The target was an antibiotic biosynthesis monooxygenase from an unclassified Mesorhizobium. Its site combined hydrophobic strand and helix residues with polar and charged neighbours, and the design facing it was a 93-residue minibinder. Every structure and binding outcome here was computed, not measured.

Target sequence: MDYALIRYGVNQADLEDNRALVEKVFEALGEAAPPTVRYLVLELDDGSFVHIVGQNGDSSALTGLAAFKAFAENHAERRSTPAMRSPVKVIGNYRMLADQEAG

Starting binder: GRFRLADVDAEARPRTGRVDLTIVLEDDAGRRVRIDIEDKPLSKSTADTIADYIYMKLLLRGVDAEDLDAEETIHIRFGDRTVRVPLADIRLR

Structure prediction before any mutation:
């Protein structure tokens, strides 16, 4: 499982739209339930969004979703800062969002 | 590796004249990135949509957009309409 962190700022006027588009992606993921994707999105107090994505191989299970394509449209116009991608090594995890999974 | 345009396909939807697009980028090691975009009008706004989607897919794949061949342009032709997406424009997003 390869993990990456992606961070970008969002124009204040576009925060609600960006949030709604991300929420639609999570609705689609819940329906498709792809076993090859792990995905967490955080909205920070300063209007930044952080996407933590785990994938095996290519990104088609996520990027092939119609909701993801809708999120991708006009993303540059919604961003106040460039998107930065950092590959990451997971060095620890303790019950992140554990209420929904039983070990 | 440096990515070049390997394939572009546009197929019309019979009732609406909108298109389904397939775009393939390939580097010199044979690594391929496939972009599928469905049910789009062939217009200038579609060029921006294609660029946005290519950018986002490269970002998720960890492909540096600076590895795109800046001299290439994706030409999508359907009937007498042509939509152009210079790879250099994707690098600027």
């Amino acid at each position: 499982m390869d993990y990456a962190l992606i961070r970008y700022g969002v124009n204040q006027a576009d925060l609600e739209d960006n949030r709604a588009l991300v929420e639609k992606v999570f609705e689609a993921l819940g329906e498709a339930a792809p076993p090859t994707v792990r995905y967490l999105v955080l909205e920070l107090d300063d209007g930044s969004f952080v996407h933590i994505v785990g994938q095996n191989g290519d990104s088609s299970a996520l990027t092939g979703l119609a909701a993801f394509k809708a999120f991708a449209e006009n993303h540059a116009e919604r961003r106040s800062t460039p998107a930065m991608r950092s590959p990451v090594k997971v060095i620890g995890n303790y019950r992140m969002l554990a209420d929904q999974e039983a070990g | 590796g440096r990515f070049r345009l390997a394939d572009v396909d546009a197929e019309a939807r019979p009732r609406t004249g909108r298109v389904d697009l397939t775009i393939v980028l390939e580097d010199d090691a044979g690594r391929r990135v496939r972009i599928d975009i469905e049910d789009k009008p062939l217009s200038k706004s579609t060029a921006d949509t294609i660029a946005d989607y290519i950018y986002m897919k490269l970002l998720l794949r960890g492909v540096d957009a600076e590895d795109l061949d800046a001299e290439e342009t994706i030409h999508i032709r359907f009937g007498d309409r042509t939509v152009r997406v210079p790879l250099a424009d994707i690098r600027l997003r």

The binder's first helix laid Met56, Leu59 and Leu60 against a target patch that included Ile6, Phe68 and Phe71. Alongside, its third strand formed salt bridges with target Lys69 and Glu73. Each variant was made from, and compared with, the best design so far, the reference. All substitutions were in the binder.

## Variant 1

Asp36Phe and Asp52Thr sent predicted binding sharply downward. Strand residue Asp36 had hydrogen-bonded through its backbone to target Lys69, and helix residue Asp52 to the backbone of target Asn74. The variant had no reliable pose, leaving the cause open.

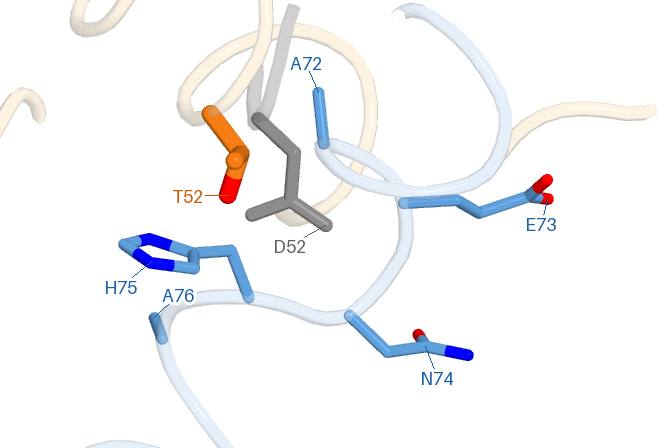
Asp52Thr near target Glu73 and Asn74, with the old side chain gray, the new one orange and target residues blue. Throughout, dashed lines are the polar contacts of just the one model drawn; the text goes by what most predictions agree on, which may be fewer bonds.

## Variant 2

Introduced into the reference, Met56Phe and Leu59Lys produced a large loss in predicted binding. Met56 had nestled against target Phe68 and Phe71, and Leu59 against Ile6 and Ala83. No convincing complex emerged; a rigid ring or a charge may have suited that patch poorly.

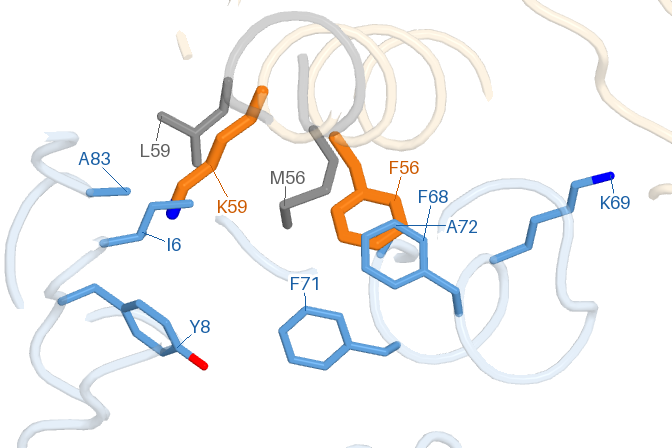
Met56Phe and Leu59Lys laid onto the earlier pose, near target Ile6, Phe68 and Phe71.

## Variant 3

Swapping in Asp36Tyr, Tyr53Gln and Leu59Phe left a weaker predicted binder. Phe59 reached further across the target, to His51, Phe68 and Phe71, but the pose shifted. Position 36 lost its bond to target Lys69, and Gln53 hydrogen-bonded to Thr63 without the tyrosine's packing. Those losses may have outweighed the gains.

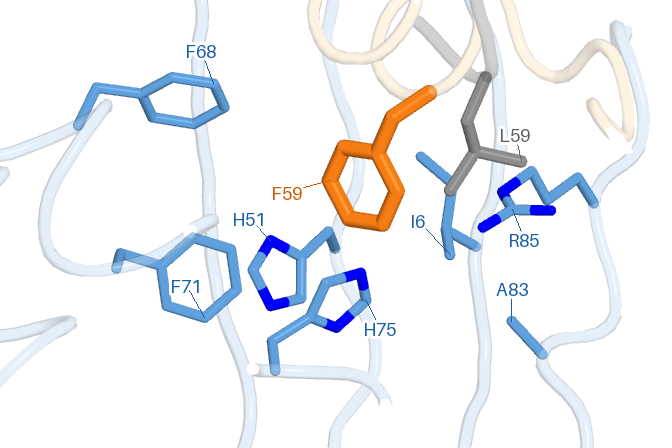
Leu59Phe among target Ile6, His51, Phe68 and Phe71.

## Variant 4

With Tyr55Gly and Arg61Ser, computed binding deteriorated badly. Tyr55 had only grazed the target, while Arg61 had rested on its Asp58. The binder could not be placed with confidence, perhaps because flexible glycine destabilized the helix.

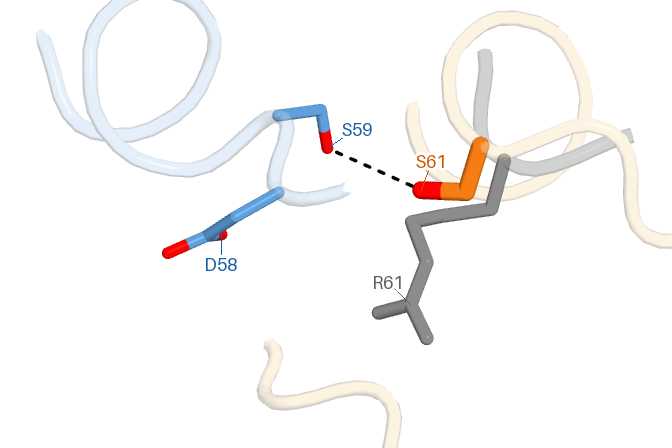
Arg61Ser beside target Asp58 and Ser59.

## Variant 5

For Asp52Thr, Met56Gln and Arg61Ser, the predicted direction was steeply down. No dependable pose remained. Glutamine put a polar amide where methionine had met the target's aromatic rings, a plausible cost, though both companion substitutions had also appeared in earlier losses.

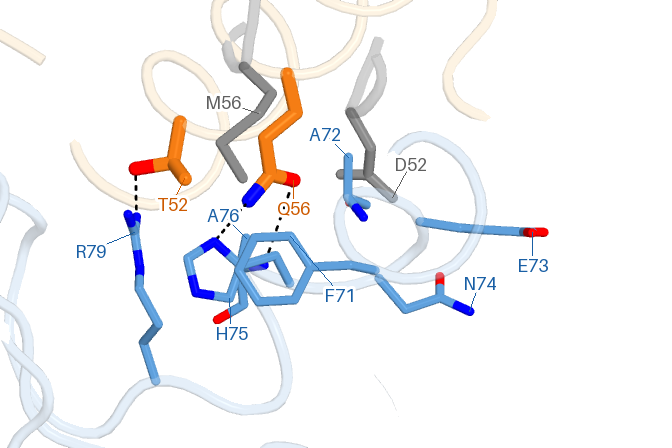
Met56Gln and Asp52Thr near target Phe71, Asn74 and His75.

## Variant 6

Asp52Phe and Tyr55Glu brought a heavy loss in modelled binding. The pose was uncertain, but a phenylalanine side chain could not have hydrogen-bonded to target Asn74, the partner of Asp52. The glutamate's share was unknown.

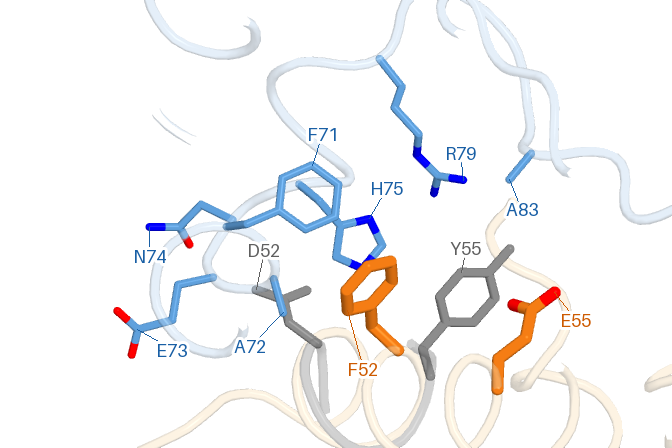
Asp52Phe and Tyr55Glu near target Asn74, Arg79 and Ala83.

## Variant 7

Putting in Lys40Arg, Leu59Phe and Arg61Lys made the expected binding far weaker. Lys40 had paired with target Glu73, and Arg61 had leaned on Asp58. Both charges were preserved, yet no credible pose resulted. Shape may have mattered, including the extra bulk at 59.

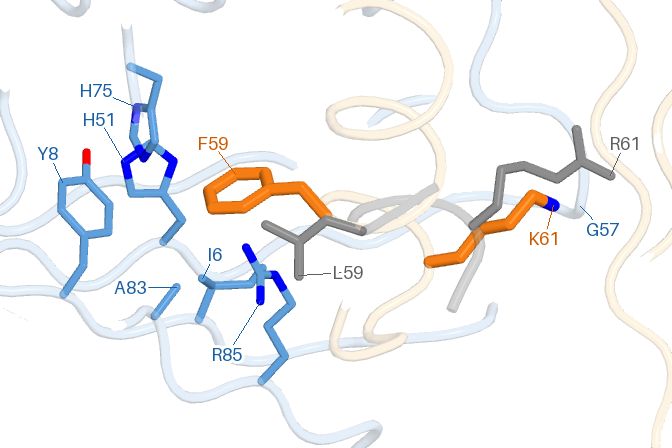
Leu59Phe and Arg61Lys near target Ile6, Gly57 and Ala83.

## Variant 8

With Thr49Arg and Asp52Thr, predicted binding fell far below the reference. Both original helix residues had lain against target Glu73, and the variant found no clear placement. Threonine's branched side chain tends to suit helices poorly, but Asp52Thr had never been tested alone.

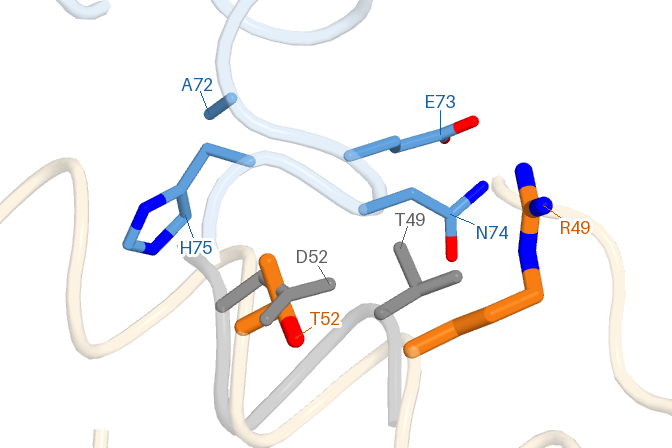
Asp52Thr and Thr49Arg laid onto the earlier pose, beside target Glu73 and Asn74.

## Variant 9

Lys57Arg and Leu60Phe moved predicted binding upward. Leu60 had touched target Ser59 and Phe68. Phe60 reached the target's strands at Ile6, His51 and Val53, met Phe68 and Phe71, and hydrogen-bonded through its backbone to Gln55. The larger ring plausibly filled a hydrophobic pocket better.

Arg57 kept the lysine's packing on target Thr63 and added a hydrogen bond to that residue's backbone, despite approaching positive Lys69. The pose shifted, and binder Asp52 traded target Glu73 and Asn74 for Ala76 and Arg79. Neither substitution could take sole credit, and both were carried into the new reference.

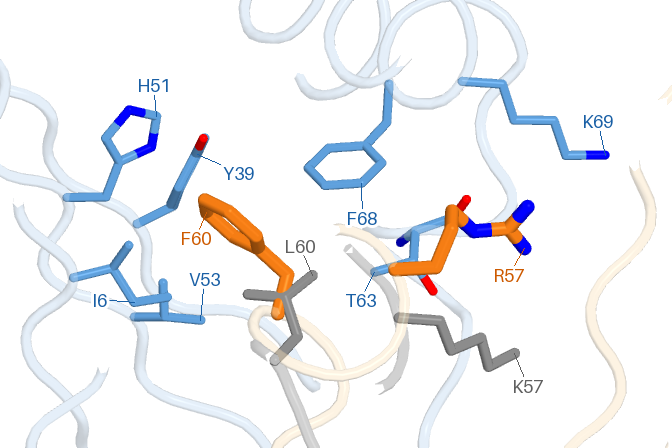
Leu60Phe and Lys57Arg among target Ile6, His51, Thr63 and Phe68.

## Variant 10

Added to this reference, Lys40Arg and Tyr53Phe produced a loss in computed binding. Position 40 still only brushed the target, Phe53 kept its packing and added target Lys69, and binder Glu38 gained a salt bridge to that lysine. The contacts did not explain the decline.

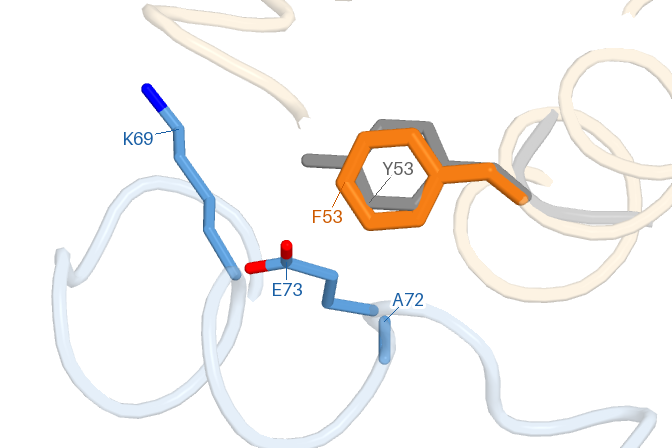
Tyr53Phe beside target Lys69, Ala72 and Glu73.

## Variant 11

Swapping in Tyr53Asn and Tyr55Gln gave a weaker predicted binder. Asn53 kept target Ala72 but lost Glu73, while position 55 moved its hydrogen bond from Ala83 to Arg79. Binder residues 57, 59 and 61 also lost some packing, which new polar contacts apparently did not repay.

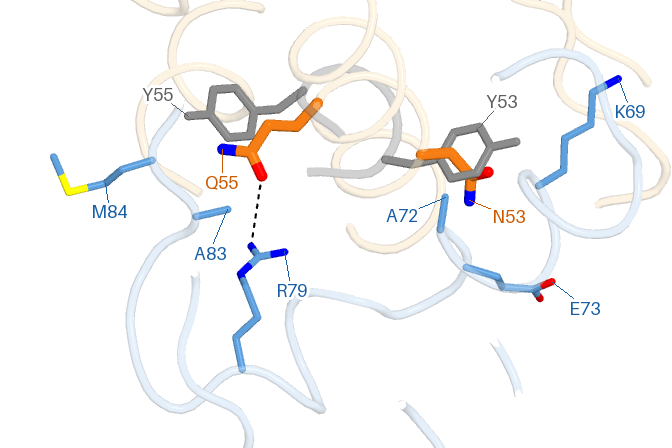
Tyr53Asn and Tyr55Gln near target Ala72, Arg79 and Ala83.

## Variant 12

With Asp52Tyr, Phe60Tyr and Arg61Gln, modelled binding deteriorated severely. There was no trustworthy pose to inspect. Removing the charge that paired with target Arg79, or pushing a hydroxyl into the pocket around Phe60, could each have contributed.

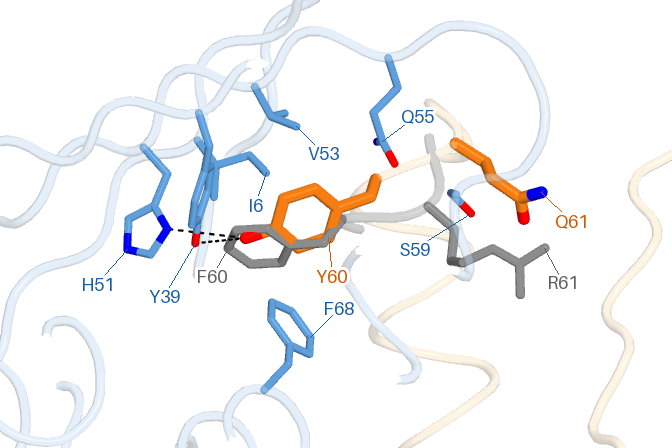
Phe60Tyr and Arg61Gln near target Ile6, His51 and Ser59.

## Variant 13

For Glu38Arg and Glu66Arg, the predicted direction was upward. Neither glutamate had held a steady contact in the reference; now strand residue Arg38 merely skimmed target Lys69, and loop residue Arg66 still had no steady partner. Elsewhere, binder Asp36, Thr49 and Asp52 regained target Lys69, Glu73 and Asn74, respectively, as Asp52 left Ala76 and Arg79. The benefit seemed indirect, possibly through overall charge. Both arginines were kept.

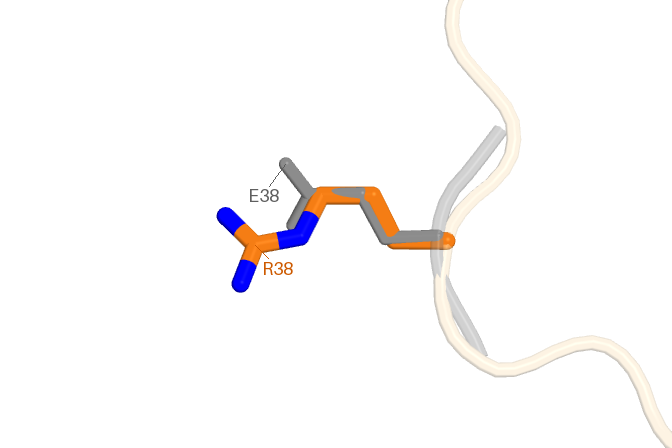
Glu38Arg with the old binder laid onto the new pose, and no target residue near enough to draw.

## Variant 14

Introducing Thr49Asn and Tyr55Trp caused a large loss in predicted binding. Asn49 exchanged packing on target Glu73 for a hydrogen bond to Asn74, and Trp55 settled on Ala83. New salt bridges formed, but binder Asp36, Asp52 and Tyr53 lost hydrogen bonds involving backbone atoms, which may have mattered more.

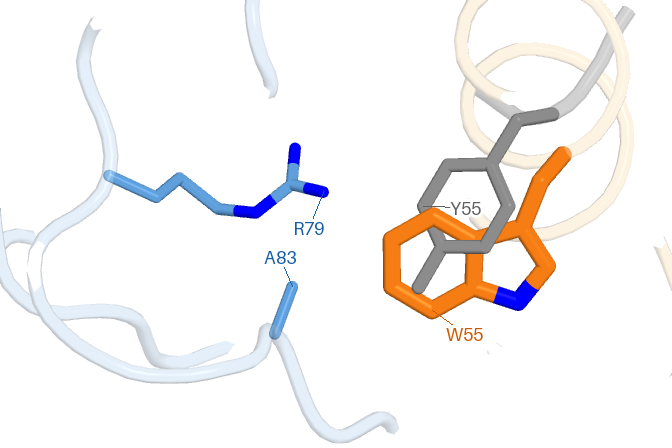
Tyr55Trp beside target Arg79 and Ala83.

## Variant 15

Asp36Tyr and Phe60Trp left a much weaker predicted binder. Tyr36 let go of target Lys69. Trp60 stayed in the pocket and gained target Phe71, but lost Leu62, Thr63 and the bond to Gln55. Tryptophan may have been too large, though its effect was not isolated.

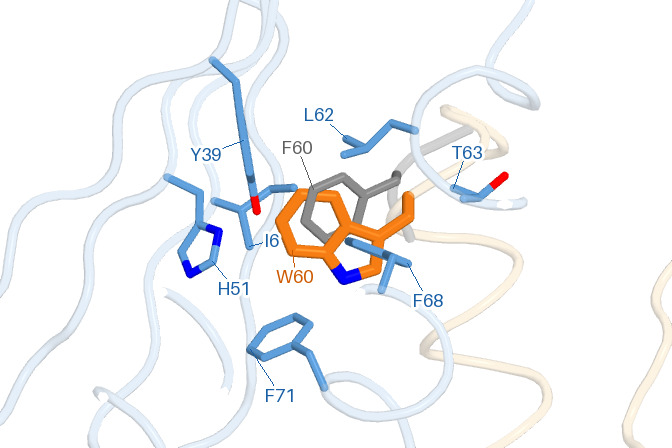
Phe60Trp among target Ile6, Tyr39, His51 and Phe68.

## Variant 16

With Arg61Glu, Glu71Arg and Phe78Tyr, computed binding improved over the reference. Where Arg61 had rested on target Asp58, Glu61 hydrogen-bonded to the backbone and side chain of Ser59, and binder Arg57 bonded to that serine too. This network perhaps outweighed repulsion between Glu61 and Asp58. Binder positions 71, in a loop, and 78, on the fourth strand, made no lasting target contact, though indirect effects remained possible. All three substitutions went forward.

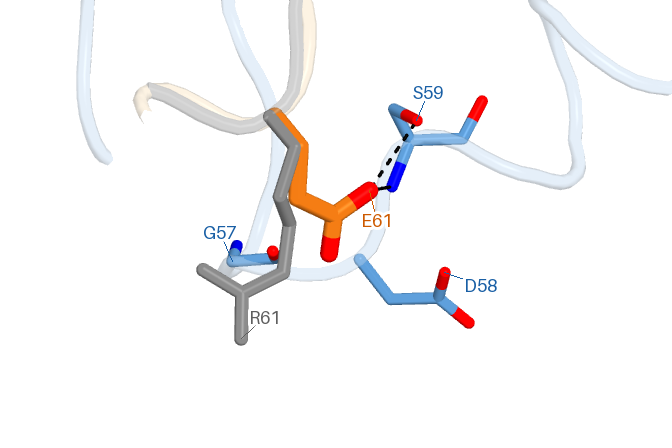
Arg61Glu beside target Gly57, Asp58 and Ser59.

## Variant 17

Ile37Glu, Asp52His and Tyr53Glu drove predicted binding far down. Ile37 had been peripheral, but Asp52 had bonded to target Asn74, and Tyr53 had covered Thr63, Phe68 and Lys69. Replacing that ring with a charge was plausibly costly, although no reliable pose was available to check.

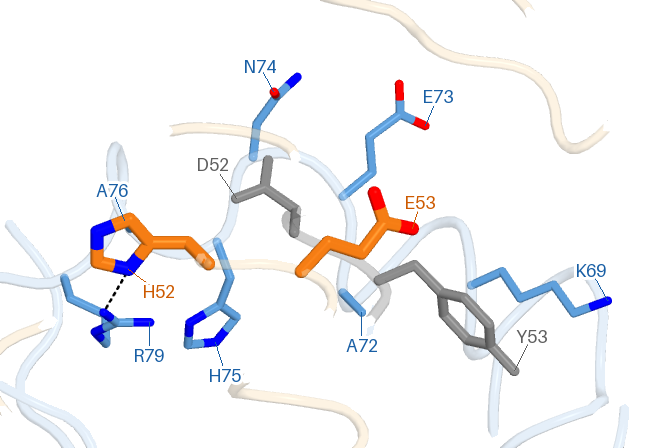
Tyr53Glu and Asp52His near target Lys69, Glu73 and Asn74.

## Variant 18

In the reference, Asp36Gln and Glu61Tyr produced a large loss in modelled binding. Gln36 lost the backbone bond to target Lys69, and Tyr61 only grazed Ser59 and Arg85. Binder Arg57 also lost its salt bridge to target Asp58, suggesting a wider loosening of polar contacts.

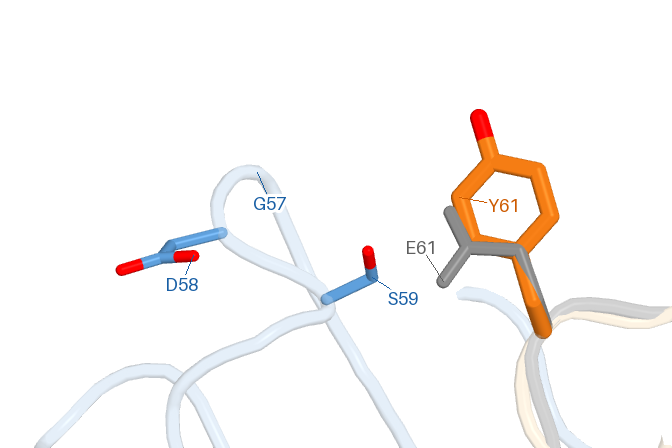
Glu61Tyr near target Gly57, Asp58 and Ser59.

## Variant 19

Swapping in Arg38Ser and Glu61Tyr weakened predicted binding. Position 38 remained marginal, while Tyr61 lay against target Asp58, and the bonds from binder positions 57 and 61 to Ser59 disappeared. Both variants carrying Tyr61 thus pointed to the value of that network, without isolating it.

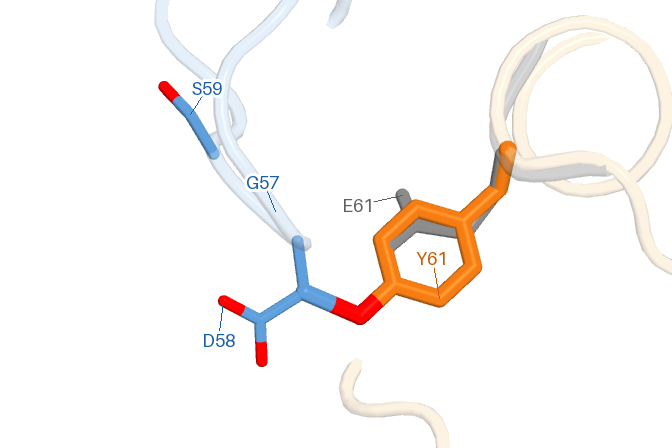
Glu61Tyr alongside target Asp58 and Ser59.

## What the predictions favored

The best design was variant 16, carrying Glu38Arg, Lys57Arg, Leu60Phe, Arg61Glu, Glu66Arg, Glu71Arg and Phe78Tyr. Its predicted binding was far better than the starting design's, and its interface was confidently modelled.

Final binder: GRFRLADVDAEARPRTGRVDLTIVLEDDAGRRVRIDIRDKPLSKSTADTIADYIYMRLLFEGVDARDLDARETIHIRYGDRTVRVPLADIRLR

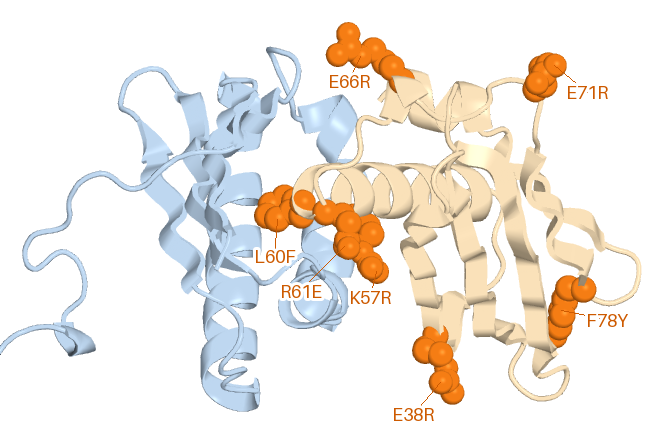
The final complex, with the target pale blue, the binder pale orange and side chains differing from the start as orange spheres.

The predictions favored a helix with a hydrophobic centre: Phe60 in the pocket lined by target Ile6, Tyr39, His51 and Phe68, flexible Met56 against Phe68 and Phe71, and aliphatic Leu59 against Ile6 and Ala83. Binder Tyr53 added ring packing and a hydrogen bond to target Thr63.

Around that centre they favored polar partners: Arg57 and Glu61 at the target's Asp58 and Ser59 loop, short, acidic Asp52 at Asn74, Thr49 and positive Lys40 at Glu73, and the backbone of Asp36 at Lys69. Arginines at or beyond the edge of the interface accompanied gains, for unclear reasons.

Because substitutions always came in groups, the warnings were tentative. The predictions disfavored designs that replaced Asp36, Asp52, Tyr53 or Tyr55, put polar or aromatic side chains at 56 or 59, went larger than phenylalanine at 60, or traded the glutamate at 61 for tyrosine.